Substitutions in a nanobody against an anti-sigma factor antagonist

The surface this nanobody covers is mostly helical, with leucine, isoleucine, valine and methionine side chains lying among serines, a threonine and lysines. It belongs to an anti-sigma factor antagonist from Mesoaciditogaceae. Nothing here rests on measurement: every structure and every effect on binding is predicted.

Target sequence: MEIRKNGNDSLAILKGELDAYQSIDFKKRMIEEAINATNKRILVDMTNLSYIDSAGLGALVSLLKRANEGSKEIRFFGMRNNVKKIFELTKLNMIFKIFDTYEEASA

Starting nanobody: QVQLQESGGGLVQPGGSLRLSCAASGSSIDGNTVGWYRQAPGKQREPVAISVPLGLIAYAEPVKGRFTISRDNAQNKVYLQMNSLKPEDTAVYYCWLFVLERMTQSWGQGTQVTVSS

Residues are numbered sequentially along each chain, without an antibody numbering scheme. At the outset, the binder's CDR2 loop lies across the target's Val61 to Lys65 and Lys91 to Ile95, while CDR3 reaches Leu57 and the stretch from Ile86 to Lys91. The binder's framework residues Tyr37 and Pro47 rest on the target's Lys91 and Met94, respectively. Each trial alters the best design so far, called the template, and is compared with it.

The first trial puts histidine in place of the binder's Leu56, and predicted affinity falls sharply. The leucine sits against the target's Leu64 and Ile95, whereas the variant cannot be placed on the target with confidence. A polar ring is probably a poor partner for these aliphatic side chains.

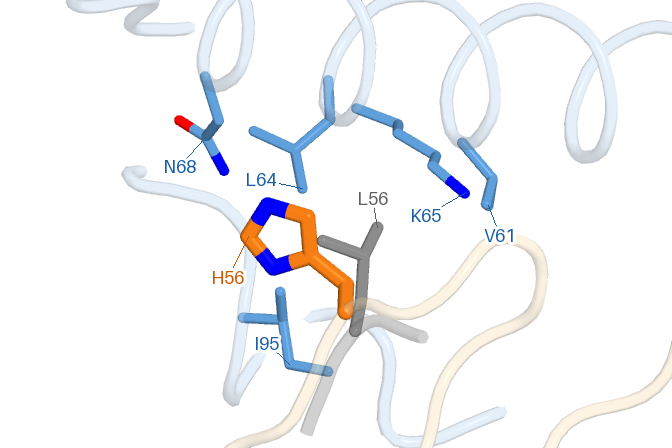
Histidine in place of Leu56 near the target's Leu64, Lys65 and Ile95, with the old side chain gray, the new one orange and target residues blue. In every panel, a dashed line is a polar contact in that particular model; some don't hold up in repeat predictions, and the text doesn't count them.

With serine in place of Thr33 in CDR1, binding is likely to be comparable. The threonine only grazes the target's Thr90, and serine forms a hydrogen bond to that residue's backbone. Meanwhile the binder's Val52 loses contact with the target's Val61. An added hydrogen bond need not bring a net gain, and the template stays.

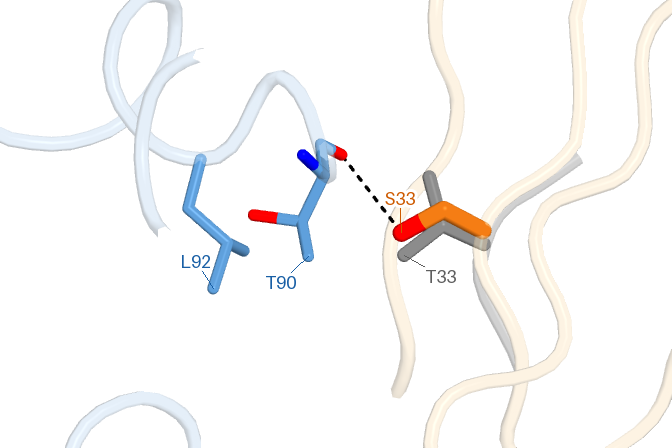
Serine in place of Thr33, with the target's Thr90 and Leu92.

With leucine in place of Val52, histidine in place of Leu54 and tryptophan in place of Tyr59, modelled binding comes out much weaker. Histidine keeps the old contacts with the target's Val61, Ser62 and Lys65, and tryptophan stays marginal to Met94. However, the new leucine misses Val61, and the binder's Ile50 loses its packing on the target's Lys91 and Met94. The cost cannot be assigned to any one substitution.

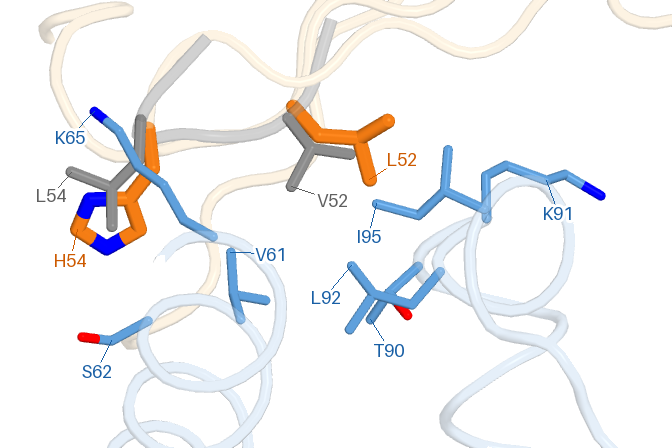
Histidine in place of Leu54 and leucine in place of Val52, with the target's Val61, Ser62, Lys65, Leu92 and Ile95.

Alanine in place of Glu101 in CDR3 is expected to bind about as well as the template. Either side chain merely brushes the target's Ser54, so the charge seems to contribute little here. Nearby, the binder's Leu100 shifts from the target's Thr90 to Leu57, and the binder's Met103 leaves the target's Ile86. The glutamate is retained.

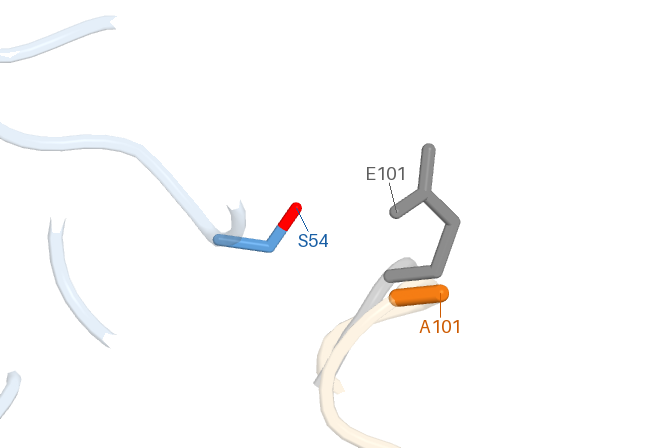
Alanine in place of Glu101, with the target's Ser54.

For asparagine in place of Ile50, the prediction is a steep decline. Isoleucine lies against both Lys91 and Met94 of the target, while asparagine keeps only Lys91. An amide may be ill suited to a spot between a methionine and the hydrocarbon stem of a lysine.

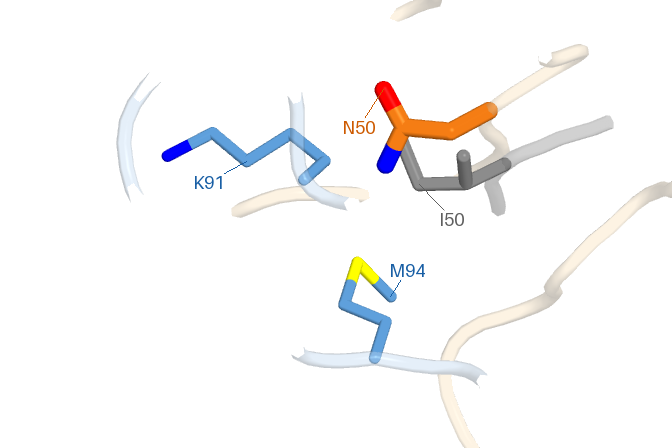
Asparagine in place of Ile50, with the target's Lys91 and Met94.

If isoleucine is put in place of Tyr59, binding is likely to be better. The tyrosine hardly reaches the target's Met94, isoleucine makes no lasting contact, and the binder's Met103 loses its packing on the target's Leu57. These contacts do not explain the gain. The design with Ile59 becomes the template.

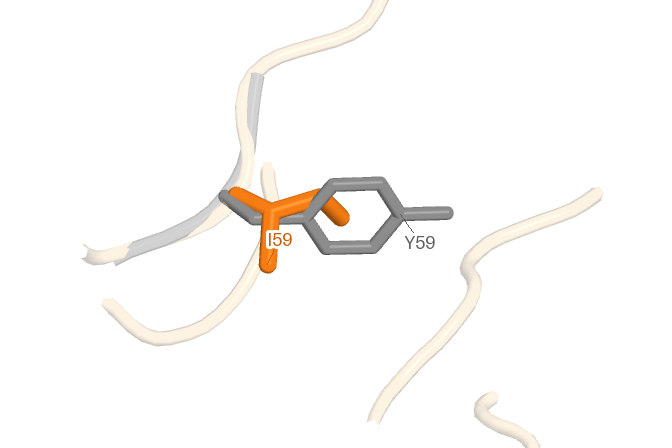
Isoleucine in place of Tyr59, with no target residue close enough to be drawn.

With leucine in place of Val52, glutamate in place of Leu54 and arginine in place of Glu101, predicted binding comes out far weaker. The new leucine keeps valine's contacts with the target's Leu92 and Ile95. Glutamate adds a salt bridge to the target's Lys65 and a hydrogen bond to Ser62, while arginine loses the hydrogen bond that Glu101 makes to the target's Ser54 in this template. The new polar contacts may not repay the cost of stripping water from a charge beside Val61, though the three substitutions cannot be separated.

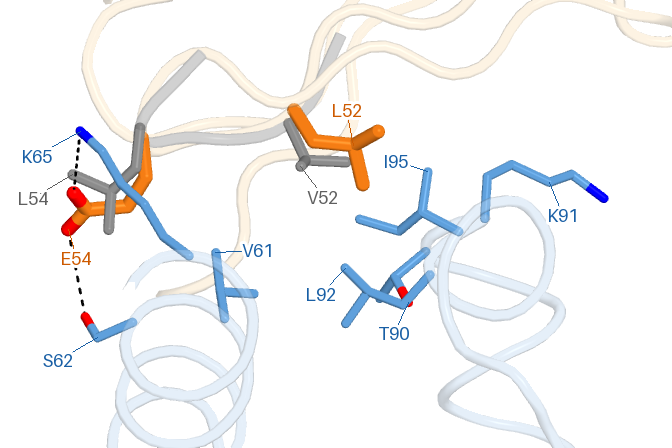
Glutamate in place of Leu54 and leucine in place of Val52, with the target's Val61, Ser62, Lys65, Leu92 and Ile95.

Leucine in place of Phe98 in CDR3 is expected to bind less well than the template. The phenyl ring spans the target's Leu89 and Thr90, but leucine reaches only Thr90. The binder's Glu101 also loses its hydrogen bond, while its Leu100 picks up the target's Leu57. Hydrophobic character alone seems insufficient at this position.

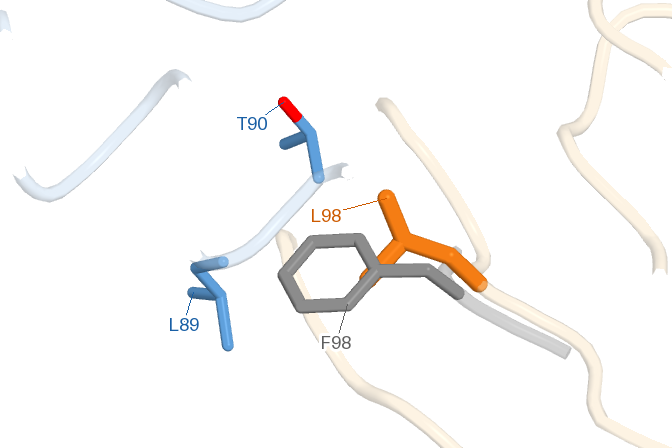
Leucine in place of Phe98, with the target's Leu89 and Thr90.

For tryptophan in place of Pro53, alanine in place of Leu56 and valine in place of Leu100, the prediction is a large drop in affinity. Tryptophan covers the target's Leu57, Gly58 and Val61, where proline only skims Val61. Alanine keeps the target's Ile95 but gives up Leu64, valine trades the target's Thr90 for Ser54, and the Glu101 hydrogen bond disappears. Uncovering Leu64 or removing a proline that shapes the loop could each outweigh the added surface.

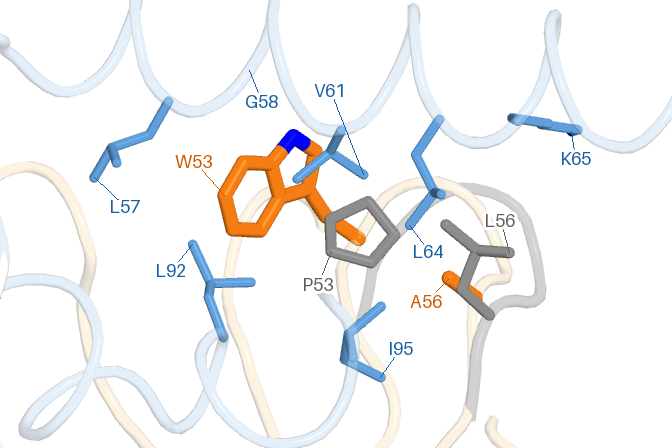
Alanine in place of Leu56 and tryptophan in place of Pro53, with the target's Leu57, Gly58, Val61, Leu64 and Ile95.

If threonine is put in place of Phe98, binding is likely to be much poorer. Threonine holds the target's Thr90 but not Leu89. The binder's Gln105 now packs against that leucine and hydrogen-bonds to its backbone, and the binder's Tyr37 gains a hydrogen bond to the target's Lys91. These additions apparently cannot replace the ring.

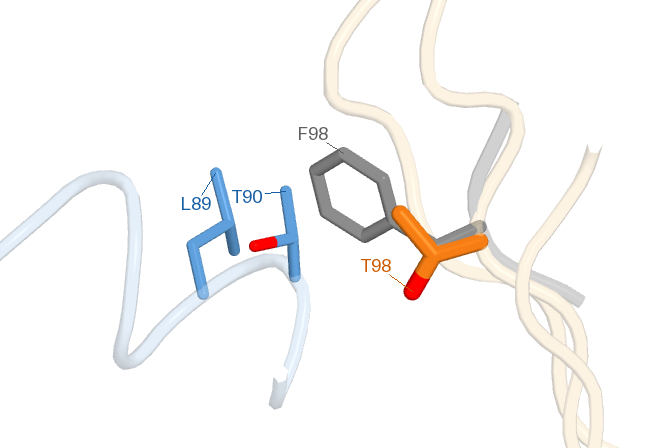
Threonine in place of Phe98, with the target's Leu89 and Thr90.

With serine in place of Phe98, modelled binding comes out much weaker. Serine scarcely reaches either Leu89 or Thr90 of the target. Leucine, threonine and serine all lose the packing on Leu89, and the two small polar residues cost the most, which suggests that both size and nonpolar surface matter.

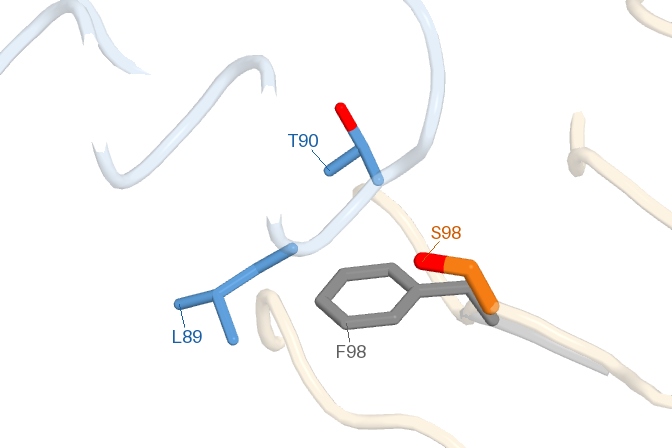
Serine in place of Phe98, with the target's Leu89 and Thr90.

Tyrosine in place of Val52 is expected to bind more tightly than the template. It keeps valine's contacts with the target's Leu92 and Ile95, extends onto Lys91 and hydrogen-bonds to that lysine's backbone. The binder's Leu56 gains the target's Lys65 and Met103 regains the target's Leu57, although Leu100 leaves Thr90 and Glu101 loses its hydrogen bond. Tyrosine plausibly works by adding a polar contact while preserving the nonpolar ones. Tyr52 joins Ile59 in the template.

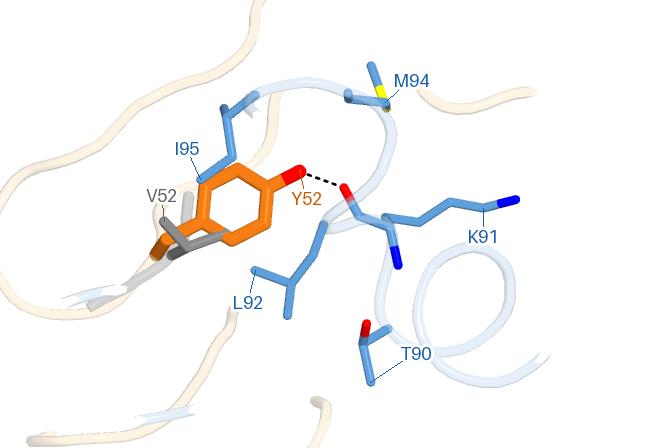
Tyrosine in place of Val52, with the target's Lys91, Leu92 and Ile95.

For arginine in place of Tyr52, threonine in place of Phe98 and aspartate in place of Glu101, predicted affinity declines severely. No reliable pose emerges, so the new contacts are unknown. The variant removes the rings that cover the target's Leu89 to Leu92, and the threonine is already costly alone, so little can be concluded about the other two substitutions.

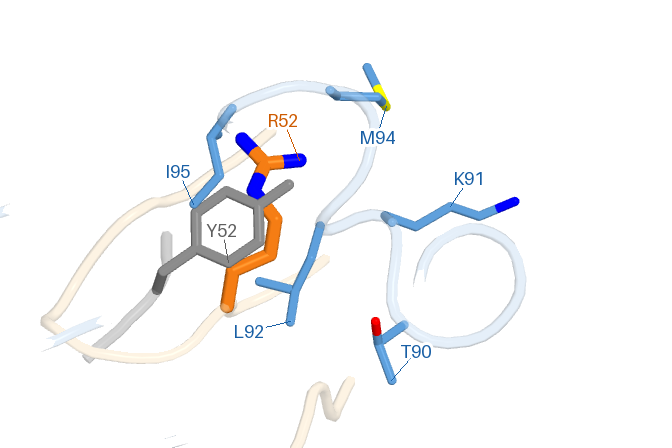
Arginine in place of Tyr52, with the target's Lys91, Leu92 and Ile95.

If the binder takes leucine in place of Tyr52, phenylalanine in place of Leu54 and alanine in place of Ile57, binding is likely to be far poorer. Of tyrosine's partners on the target, leucine keeps only Leu92. Phenylalanine still covers Val61, Ser62 and Lys65, and position 57 remains peripheral to Ile95. The hydrogen bonds from position 52 to the target's Lys91 and from position 54 to its Lys65 both vanish. Smaller gains around the target's Thr90 and Val61 apparently do not compensate.

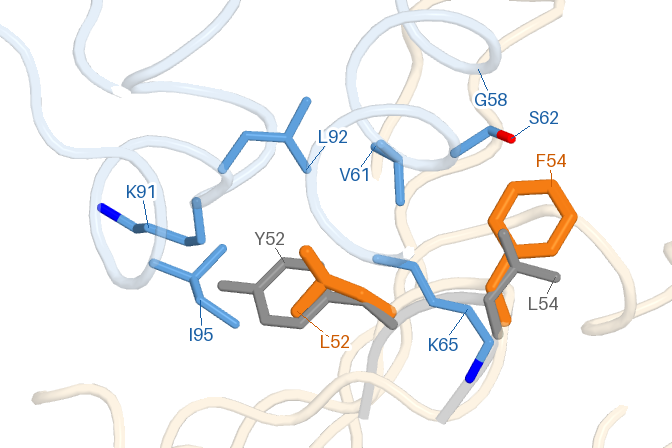
Phenylalanine in place of Leu54 and leucine in place of Tyr52, with the target's Val61, Lys65, Lys91, Leu92 and Ile95.

With tyrosine in place of Ile50, arginine in place of Leu56 and tyrosine in place of Phe98, computed binding comes out much weaker. The original residues rest on the target's Lys91, its Leu64 patch and its Leu89 patch, respectively, but the variant finds no convincing position. Arginine would bring a positive charge near the target's Lys65, which is one possible cause among several.

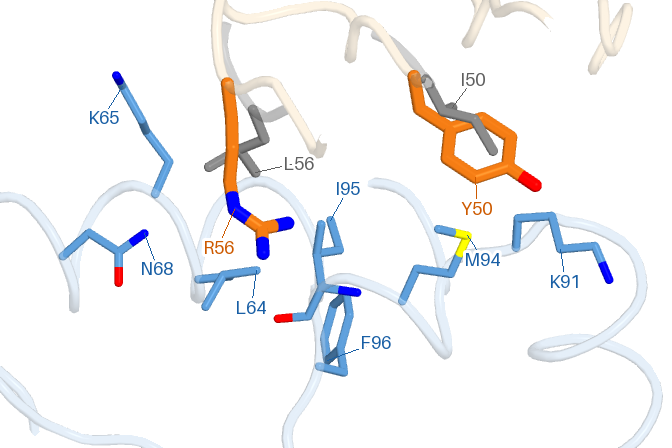
Arginine in place of Leu56 and tyrosine in place of Ile50, overlaid on the template's pose, with the target's Leu64, Lys65, Lys91, Met94 and Ile95.

A binder with serine in place of Ile50, tyrosine in place of Ala58 and leucine in place of Met103 is expected to bind far less well than the template. Serine loses the target's Lys91, as does the binder's Tyr37. The new tyrosine reaches only Met94, which alanine already contacts, and leucine falls short of the target's Leu57 and Thr90, where methionine packs. Thinner packing at two sites may explain the result.

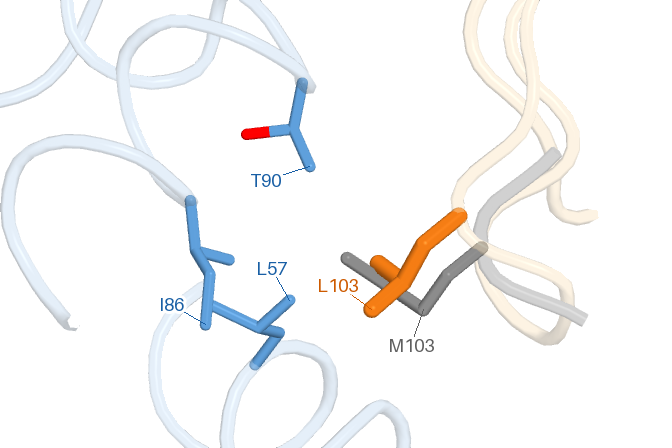
Leucine in place of Met103, with the target's Leu57, Ile86 and Thr90.

For proline in place of Leu54, lysine in place of Leu56 and tyrosine in place of Glu101, the prediction is a major loss of affinity. The binding pose becomes uncertain. The glutamate is only marginally in contact, but the two leucines cover the target's helix from Val61 to Lys65. Proline could distort CDR2, and lysine would put a charge on a largely nonpolar patch.

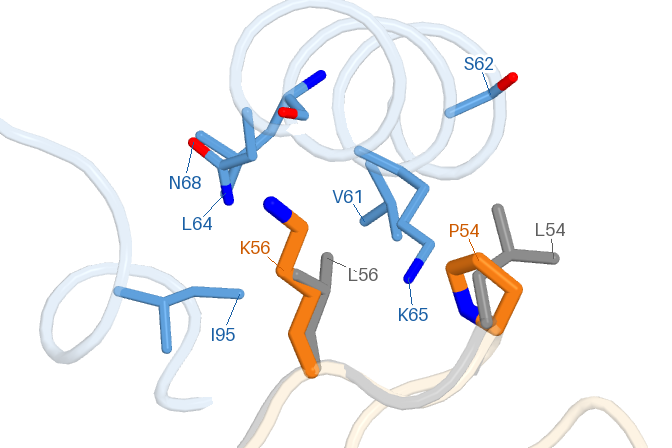
Lysine in place of Leu56 and proline in place of Leu54, overlaid on the template's pose, with the target's Val61, Leu64, Lys65 and Ile95.

If the binder takes arginine in place of Asp30, isoleucine in place of Thr33 and threonine in place of Ile57, binding is likely to be better. Position 30 has no persistent contact before or after, and position 57 still just grazes the target's Ile95. Isoleucine packs against the target's Thr90 and Leu92, where threonine only brushes Thr90. The binder's Trp96 gains the target's Thr90 and Glu101 recovers its hydrogen bond, while Ile50 leaves the target's Lys91. The packing at position 33 is a plausible source of the gain, but it is not tested alone. All three substitutions are kept.

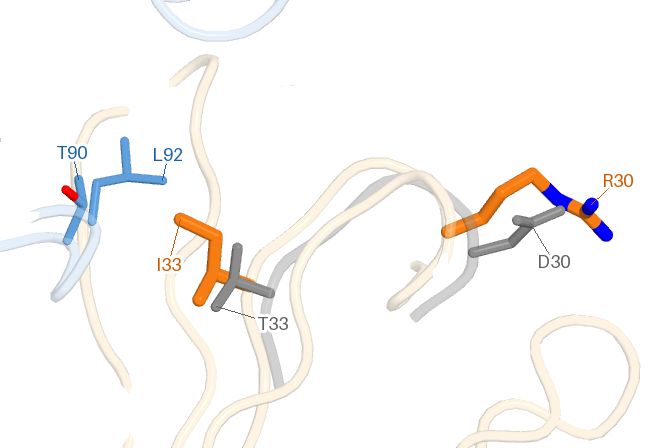
Isoleucine in place of Thr33 and arginine in place of Asp30, with the target's Thr90 and Leu92.

This design, carrying Arg30, Ile33, Tyr52, Thr57 and Ile59, is the best overall. Its interface is modelled with confidence, and it is predicted to bind far better than the starting nanobody.

Final sequence: QVQLQESGGGLVQPGGSLRLSCAASGSSIRGNIVGWYRQAPGKQREPVAISYPLGLTAIAEPVKGRFTISRDNAQNKVYLQMNSLKPEDTAVYYCWLFVLERMTQSWGQGTQVTVSS

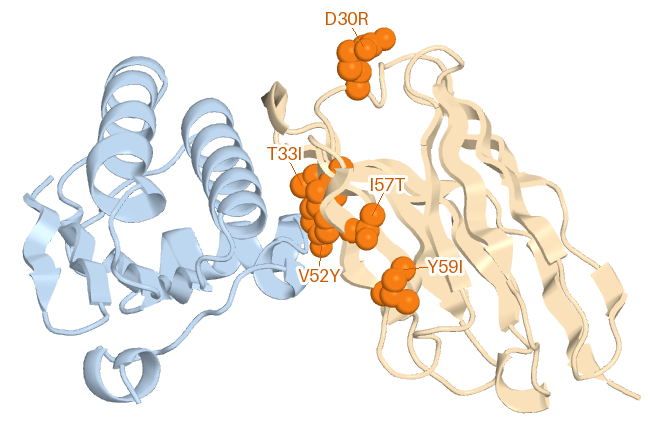
The final complex, with the target pale blue, the binder pale orange and the side chains that differ from the start as orange spheres.

On this target, the predictions favor nonpolar coverage of both helical stretches. The binder's Leu54 and Leu56 cover the target's Val61 to Lys65, with Leu56 also reaching Ile95. Binder position 98 does best with phenylalanine across the target's Leu89 and Thr90, and position 52 with tyrosine, which packs on Leu92 and Ile95 while hydrogen-bonding to the backbone of Lys91. Isoleucine is preferred to asparagine at position 50, although its direct contacts fade in the final model. The binder's Ile33, Tyr37, Pro47, Ala58, Trp96 and Met103 supply the surrounding packing, and Ile59 helps for reasons the contacts do not reveal.

The predictions most clearly disfavor smaller side chains at binder position 98 and the polar replacements tried at 50 and 56. Every variant that replaces Leu54 also fares poorly, though always with other substitutions present. Extra hydrogen bonds or a salt bridge bring no dependable gain, and the polar contact most worth seeking appears to be one that leaves the hydrophobic packing intact.